Reading an antibody interface with a clostridial LytTR domain

One leucine, on a helix of the target, lies where the two chains of an antibody fragment converge: the light chain covers its side chain while the heavy chain hydrogen-bonds to its backbone. The target is an HTH LytTR-type domain-containing protein from Clostridia, possibly a single domain of it, and the binder is an antibody Fv. Every structure here is a model, and computation, not experiment, decides whether a mutation strengthens, weakens or maintains binding.

Target sequence: MCKEKVSDIIYFERTGRKIVMYSRSSEAIAIYGSLAEIYNLLYDEGFEYINKSVVVNFYQVTNIKNNCVKFADGNYIEISRSRRTFIMDKFFDVVK

Starting design: VH: QVQLQQSGPELVKPGVSVKISCKASGYTFTGYYTYWVKQRPGQGLEWIGWIRPYNGYTKYNEKFKGKATLTADTSSSTASMQLSSLTSEDSAVYFCARRLLSSLHYWGQGTSVTVSS VL: DIVLTQSPASLAVSLGQRATISCRASESLIILFFSLLNWYQQKPGQPPKLLIYRASNLASGIPARFSGSGSRTDFTLTINPVEADDVATYYCQQTFSEYYTFGSGTKLEIK

The predicted pose of the binder on its target:
């Protein structure tokens, strides 16, 4: 039985009309739904918007540099300016 | 350990306001929404709304708009609900709760409000 | 608002037997892989206590004789075997909508 674990999810990204889920344990999956619904589902499990189009699992973020969240594979995503302070606070809370 | 400690019971006259507090401990208060639930005998459980303490944003069940006002004080890790213009229909037990895994995982002990005639 | 129709309103079950409580949602509760239907137990004078989250996941510290099943709109809480400590009222709840709603409750008694 193939099961997706929440802890393996890296981020969700809106791409056109679809949401793409990126996971460290499987290939990316296109899903139906709104990003807001996904955020409402997962916000209390370390997930947060970093911009209008991306919700990130902060337990998968390795560092924040140059206004970007970075992941273990070297990928990075830009943080929107209005969220910068909140995202820094969120990351430091998670790494404790 | 996560704890939500609510203020004590209230016996009040109709038409006044009451403020119920919910003090959080054992978690980062600003990192989670605080939810409020009403329970009258015979009606079961009703969701009132939530507050996001980080920014003070709120969401209300339409039924409680104008009745309930949610606030949060991040310096004391305390969420509060004010109930205005009390009537006998507001006599109930009120709970605060914290969500986890898409469920109301942690609950305060409840605050009884009794509106006398 | 999403209406949760819970049945029966009350249930009497002998010790050691199976209790089955139903909850039907007025619309599908699925987001991603999850059915967002929760079950709570409440005893008099106490807050609700989470039993089952996301339709079928047993909450921490809850005995395995509690189980949840169902998907989309039709959900079941099963208590097997029923013990004396299970005398309580049981509520389903959805968190699919931003406007949370609860079922009307099922009171379980031992006959």
């Amino acid at each position: 039985m193939c099961k997706e674990k929440v802890s393996d999810i890296i981020y969700f990204e809106r791409t056109g009309r679809k949401i793409v889920m990126y996971s460290r344990s499987s290939e990316a999956i296109a899903i139906y739904g709104s990003l807001a619904e996904i955020y409402n589902l997962l916000y209390d499990e370390g997930f947060e918007y970093i911009n209008k189009s991306v919700v990130v699992n902060f337990y998968q973020v390795t560092n924040i540099k140059n206004n970007c969240v970075k992941f273990a594979d070297g990928n990075y995503i830009e943080i929107s300016r209005s969220r910068r302070t909140f995202i820094m606070d969120k990351f430091f809370d998670v790494v404790k | 350990q996560v704890q939500l400690q609510q203020s004590g019971p209230e016996l009040v006259k109709p038409g006044v306001s009451v403020k119920i507090s919910c003090k959080a401990s054992g978690y980062t208060f600003t990192g989670y929404y605080t939810y409020w639930v009403k329970q009258r005998p015979g009606q079961g459980l009703e969701w009132i709304g939530w507050i996001r303490p980080y920014n003070g944003y709120t969401k209300y069940n339409e039924k409680f708009k104008g009745k309930a006002t949610l606030t949060a004080d991040t310096s004391s890790s305390t969420a509060s609900m004010q109930l205005s213009s009390l009537t006998s229909e507001d006599s109930a037990v009120y709970f605060c709760a914290r969500r986890l895994l898409s469920s109301l995982h942690y609950w305060g002990q409840g605050t009884s409000v009794t509106v006398s005639s | 608002d999403i209406v949760l129709t819970q049945s029966p309103a009350s249930l009497a079950v002998s010790l050691g037997q199976r209790a089955t409580i139903s909850c039907r949602a007025s619309e599908s509760l699925i987001i991603l892989f999850f059915s967002l239907l929760n079950w709570y137990q409440q005893k008099p004078g106490q807050p609700p206590k989470l039993l089952i989250y996301r339709a079928s996941n047993l909450a921490s510290g809850i005995p395995a004789r509690f189980s949840g099943s169902g998907s989309r709109t039709d959900f079941t809480l099963t208590i097997n075997p029923v013990e004396a400590d299970d005398v309580a009222t049981y509520y389903c709840q959805q968190t699919f909508s931003e406007y949370y709603t609860f079922g009307s409750g099922t009171k379980l008694e031992i006959k």

Residues are numbered sequentially along each chain, without an antibody numbering scheme, and binder residues are marked heavy or light. The leucine is target L41. The light chain's CDR-L1 lays hydrophobic side chains on it and on target V6, F12 and M21. The heavy chain meets target Y43 and D44 in the loop that follows, and reaches a helix bearing target F86, D89 and D93. Each variant is built on, and compared with, the best design so far, called the template.

What does heavy G31F do in CDR-H1? It is predicted to be helpful. The glycine has no lasting contact with the target, whereas the phenylalanine lies against target F86, D89, K90 and D93. The ring probably fills unused space along this helix, where even charged side chains offer nonpolar stems. Hydrogen bonds also appear from heavy Y54 to the target F86 backbone and from heavy R99 to target N40. This variant becomes the template.

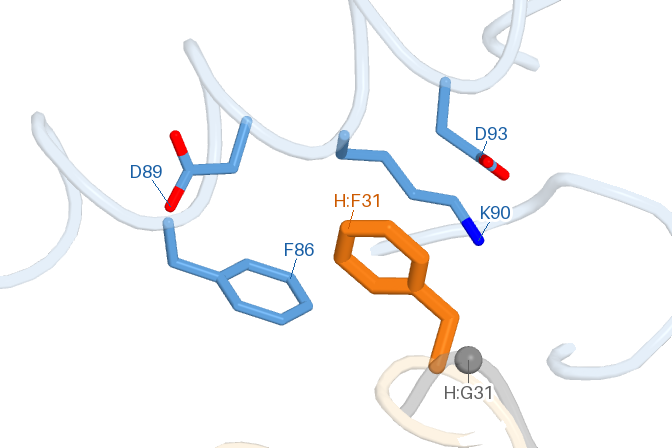
Heavy G31F beside target F86, D89, K90 and D93, with the old side chain gray, the new one orange and target residues blue, as in all close-ups. In every panel, a dashed line is a polar contact in that particular model; only those that persist from model to model count as bonds in the text.

How does heavy Y33F + Y54H compare? It scores below the template and is set aside. Heavy F33, in CDR-H1, still rests on target Y43 but lacks the hydroxyl to bond with target Y39. Heavy H54, in CDR-H2, stays against target F86 but loses the tyrosine's hydrogen bonds to that residue's backbone and to target D89. Lost polar contacts may explain the drop, though either mutation could be responsible.

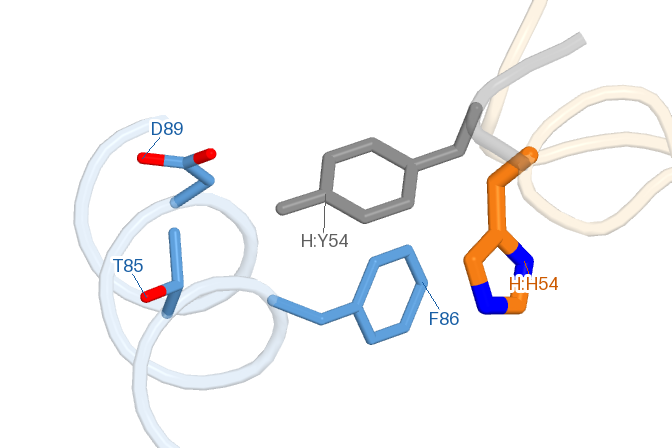
Heavy Y54H with target T85, F86 and D89.

What follows from light R54N in CDR-L2? It is predicted to be severely damaging, and the template stays. The arginine forms a salt bridge with target E45; with asparagine, the binder can no longer be placed reliably on the target. A short, neutral side chain presumably cannot replace the arginine's reach and charge at this acidic loop.

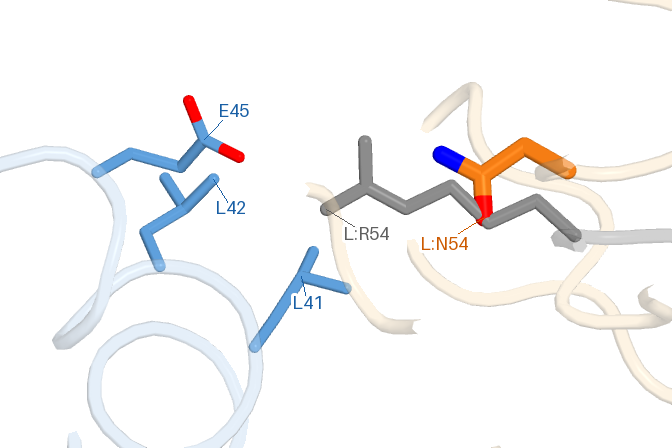
Light R54N with target L41, L42 and E45.

What about light F34L in CDR-L1? It is predicted to be tolerated, scoring about level with the template. Leucine covers target V6 and L41 just as phenylalanine does, suggesting that a hydrophobic side chain suffices without a ring. Light F33 gains packing on target V6, I9 and M21, while heavy Y54, R99 and L101 each shed hydrogen bonding. With no net gain, the mutation is not kept.

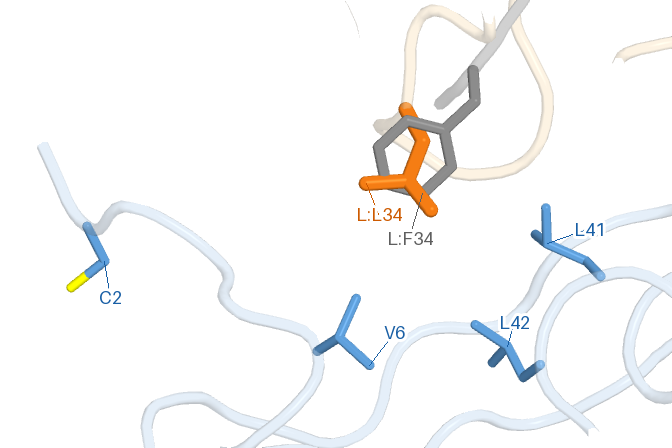
Light F34L with target C2, V6, L41 and L42.

Where does heavy R52I + R99S stand? It is far inferior by the score and is dropped. In the template, heavy R52 of CDR-H2 bonds to target Y39 and pairs with target E48. Heavy R99 of CDR-H3 bonds to target N40 and the backbone of N40 and L41, leans on Y43 and forms a salt bridge with D44. The variant yields no trustworthy complex. Removing positive charge from an acidic site is a plausible cause, but the two losses cannot be separated here.

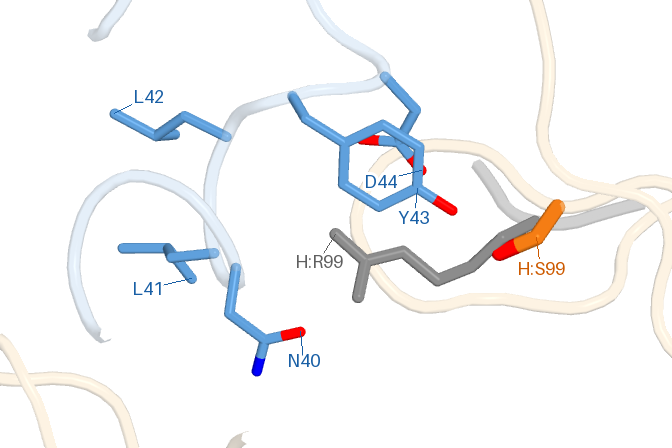
Heavy R99S, laid onto the template's pose, with target N40, L41, L42, Y43 and D44.

How does light L36Y + R54L fare? It is expected to be a much weaker binder and is not adopted. Light L36 of CDR-L1 normally sits on target L41, and light R54 pairs with target E45. The variant's position on the target is too uncertain to read contacts from. As with asparagine, losing the charge at light 54 could be enough, so the tyrosine's own effect remains unknown.

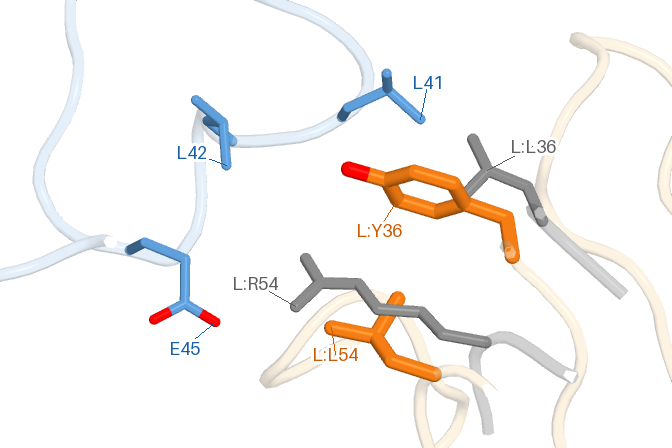
Light L36Y + R54L with target L41, L42 and E45.

What happens with heavy L100Y + L101Y in CDR-H3? The pair is predicted to be harmless but no help, so the template stands. Both positions still hydrogen-bond to target D44 through their own backbone, and heavy 101 still touches target E45. Backbone bonds need no particular side chain, which probably explains the indifference. Heavy Y54 loses its bond to the target F86 backbone without evident cost.

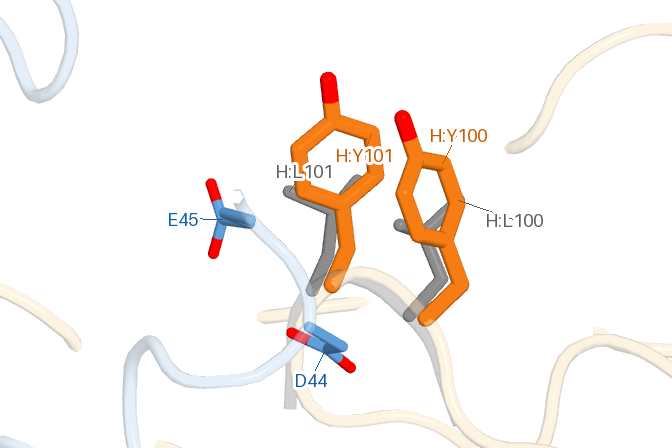
Heavy L100Y + L101Y with target D44 and E45.

What is the effect of heavy S102A + light I31L? The variant scores about even with the template and is not retained. In CDR-H3, the serine's hydrogen bond to the target L41 backbone gives way to one from the alanine's backbone to target D44. In CDR-L1, leucine meets target E37 and L41 as isoleucine does. Trading one bond for another, and one aliphatic side chain for its isomer, appears to change little.

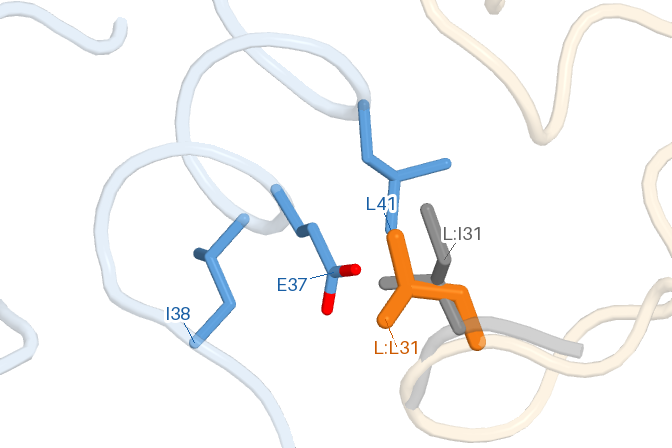
Light I31L with target E37, I38 and L41.

How is light F33L + L36F judged? It scores far below the template and is discarded. These CDR-L1 positions ordinarily touch target C2 and E4 (light F33) and target L41 (light L36), but the variant has no dependable binding mode. Both variants with a ring at light 36 do badly, hinting at crowding against target L41. Each carries another mutation, however, and the loss of light F33 may matter here.

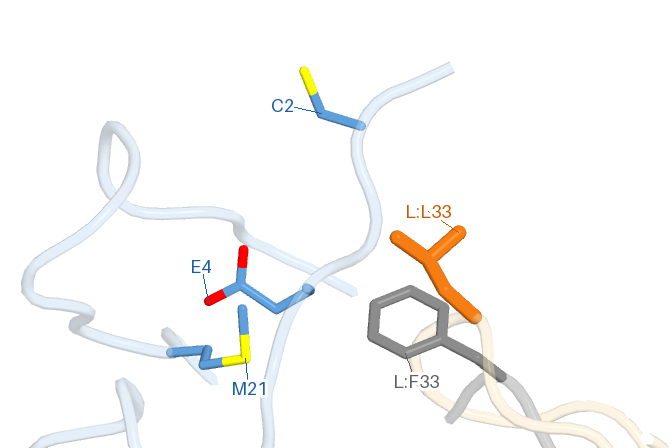
Light F33L with target C2, E4 and M21.

What does heavy L101R bring to CDR-H3? It is predicted to be neutral and is not carried forward. Arginine keeps the backbone bond to target D44 and the packing on target E45, but forms no salt bridge. Merely placing a positive charge near acidic residues does not seem to be enough.

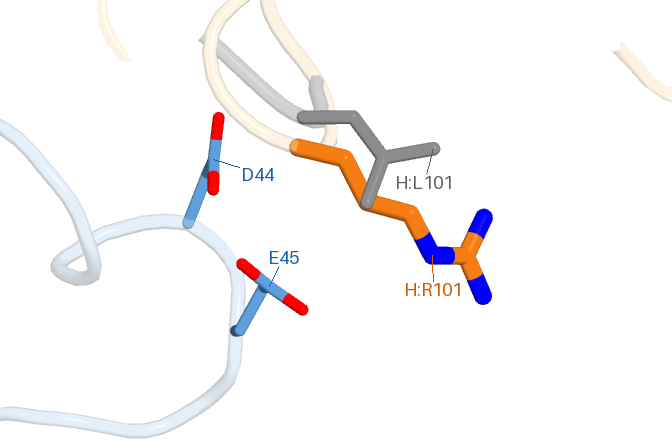
Heavy L101R with target D44 and E45.

How does heavy T30R + light I31L perform? It is superior by the score and becomes the template. Heavy T30 in CDR-H1 has no persistent contact, while the longer arginine forms a salt bridge with target D89. Light L31 again touches target E37 and L41. Since that mutation appeared earlier in a neutral pair, the salt bridge is the likelier explanation, though neither is tested alone. The gain comes despite lost hydrogen bonds from heavy Y54, R99 and S102.

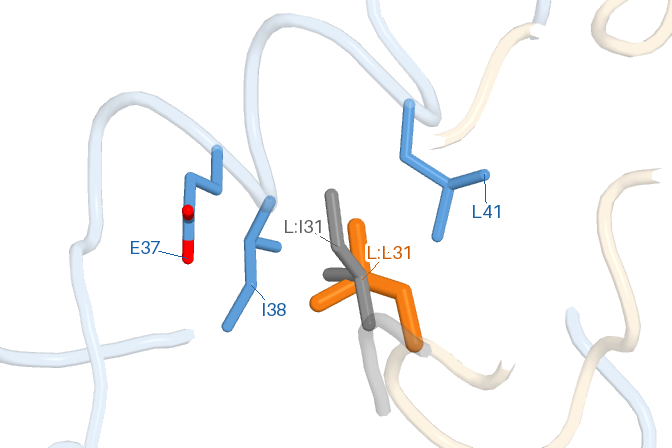
Light I31L with target E37, I38 and L41.

What comes of light L32K in CDR-L1? It is predicted to be harmful, and the leucine stays. Leucine nestles against target F12 and L41. Lysine instead touches target I31 and I38, bonds to the target Y32 backbone and pairs with target E37. Light L31 also comes off target L41, while heavy L100 gains packing on target D44. The new polar contacts apparently fail to repay the loss of hydrophobic cover.

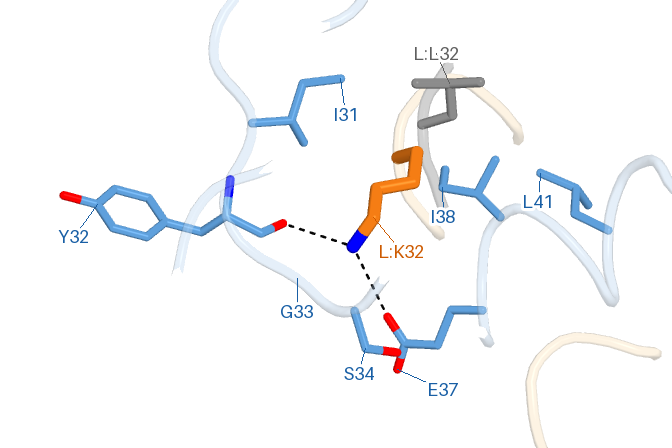
Light L32K with target I31, Y32, G33, S34, E37, I38 and L41.

What is the result of heavy L100S + light F96R? The variant is expected to be a stronger binder and takes over as the template. Heavy S100 only grazes target D44, giving up the backbone bond. In CDR-L3, arginine replaces a phenylalanine that had no stable target contact and forms a salt bridge with target E37. Light F33 also gains target M21. Reaching E37 while light L32 stays in place is a plausible advantage, but neither mutation is isolated.

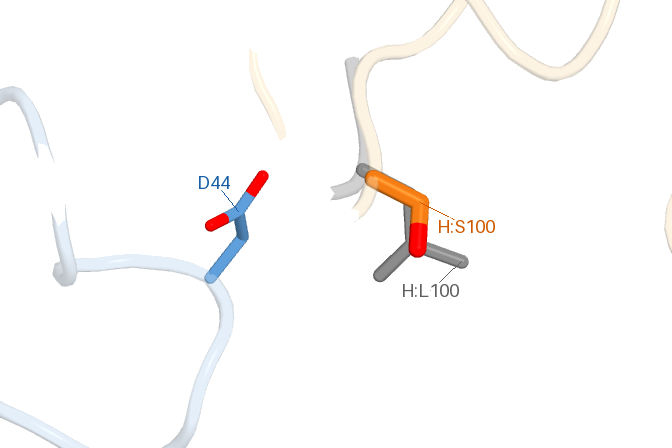
Heavy L100S with target D44.

How does heavy R30Y + light L32S turn out? It is predicted to be very damaging and is left behind. Tyrosine only brushes target D89, ending the salt bridge. Serine leaves target F12 and L41 and scarcely reaches target I31 and I38. Heavy L101 also loses target E45, and new contacts from heavy Y35, R99 and S102 do not compensate. The blame cannot be divided, though the result fits the earlier cost of a polar residue at light 32.

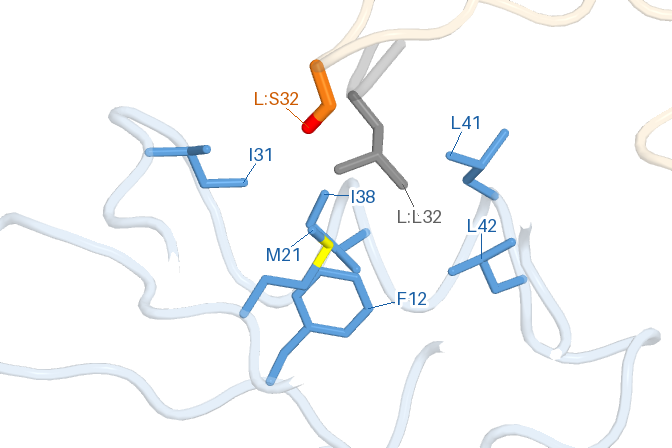
Light L32S with target F12, M21, I31, I38, L41 and L42.

What does heavy L101R do on the present template? It scores about the same, so leucine remains. Either side chain rests on target E45, and arginine again makes no salt bridge. Leucine, tyrosine and arginine all appear acceptable here.

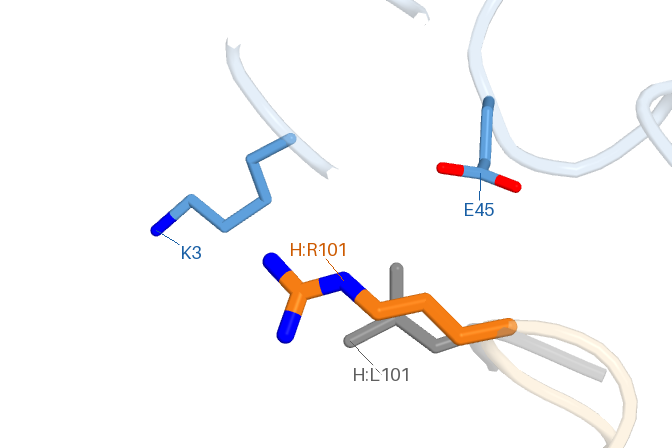
Heavy L101R with target K3 and E45.

And light F34L + Y100L? The pair is predicted to be tolerated without benefit and is not kept. Light L34 again preserves the packing on target V6 and L41. Light 100, in CDR-L3, has no regular contact with the target as either tyrosine or leucine, so the interface is little altered.

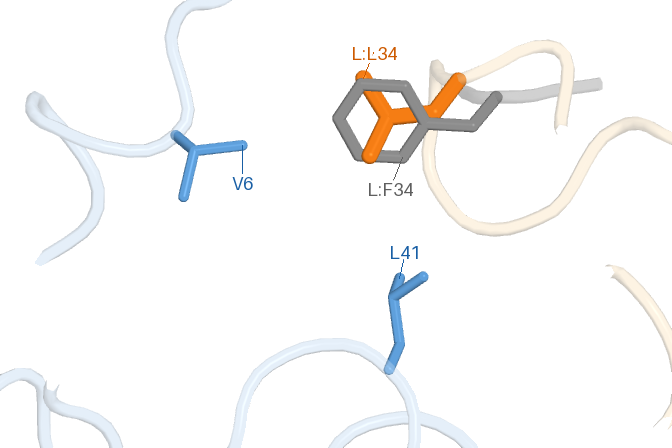
Light F34L with target V6 and L41.

What does heavy R52Q do in CDR-H2? It is predicted to be harmless, and the template is unchanged. Glutamine gives up both the hydrogen bond to target Y39 and the salt bridge with target E48, and light F33 slips off target M21. The contacts do not explain why this costs nothing. It points toward heavy R99S as the trouble in heavy R52I + R99S, although isoleucine need not behave like glutamine.

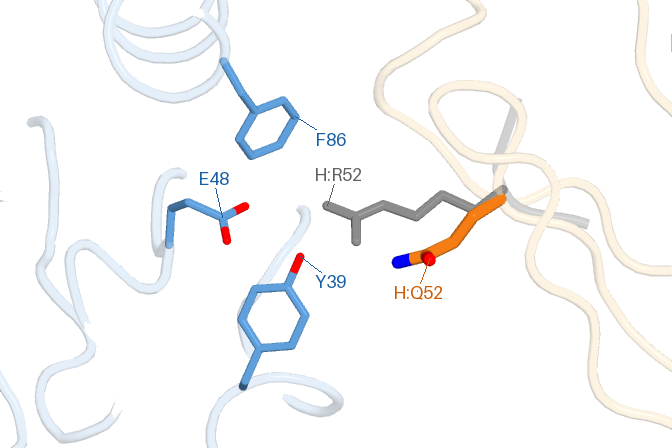
Heavy R52Q with target Y39, E48 and F86.

The best design overall carries heavy T30R + G31F + L100S and light I31L + F96R. It scores far above the starting design, and its interface is predicted with confidence.

Final design: VH: QVQLQQSGPELVKPGVSVKISCKASGYTFRFYYTYWVKQRPGQGLEWIGWIRPYNGYTKYNEKFKGKATLTADTSSSTASMQLSSLTSEDSAVYFCARRSLSSLHYWGQGTSVTVSS VL: DIVLTQSPASLAVSLGQRATISCRASESLILLFFSLLNWYQQKPGQPPKLLIYRASNLASGIPARFSGSGSRTDFTLTINPVEADDVATYYCQQTRSEYYTFGSGTKLEIK

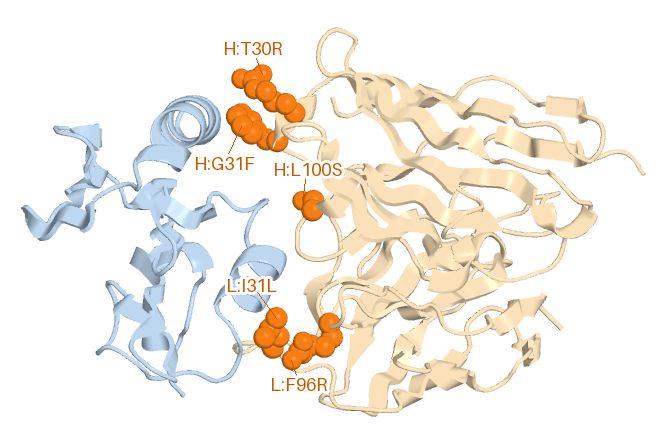
The whole final complex, with the target pale blue, the binder pale orange and side chains that differ from the start as orange spheres.

The predictions favor a binder that covers the hydrophobic patch around target L41 and meets the surrounding acidic residues with well-placed arginines. The clearest single-mutation evidence supports phenylalanine at heavy 31 against the target F86 helix, arginine at light 54 against target E45, and leucine at light 32 against target F12 and L41. Paired mutations support, less directly, arginines at heavy 99 for target D44, heavy 30 for target D89 and light 96 for target E37. They also argue for retaining heavy Y33 and Y54 and light F33 and L36.

Light 31 and 34 accept the hydrophobic alternatives tried, and heavy 100 to 102 appear forgiving. Not every charge counts: arginine seems dispensable at heavy 52 and adds nothing at heavy 101. The predictions disfavor removing the charge at light 54, putting a polar residue at light 32 even when it gains a salt bridge, and, more tentatively, shortening heavy R99 or placing an aromatic ring at light 36.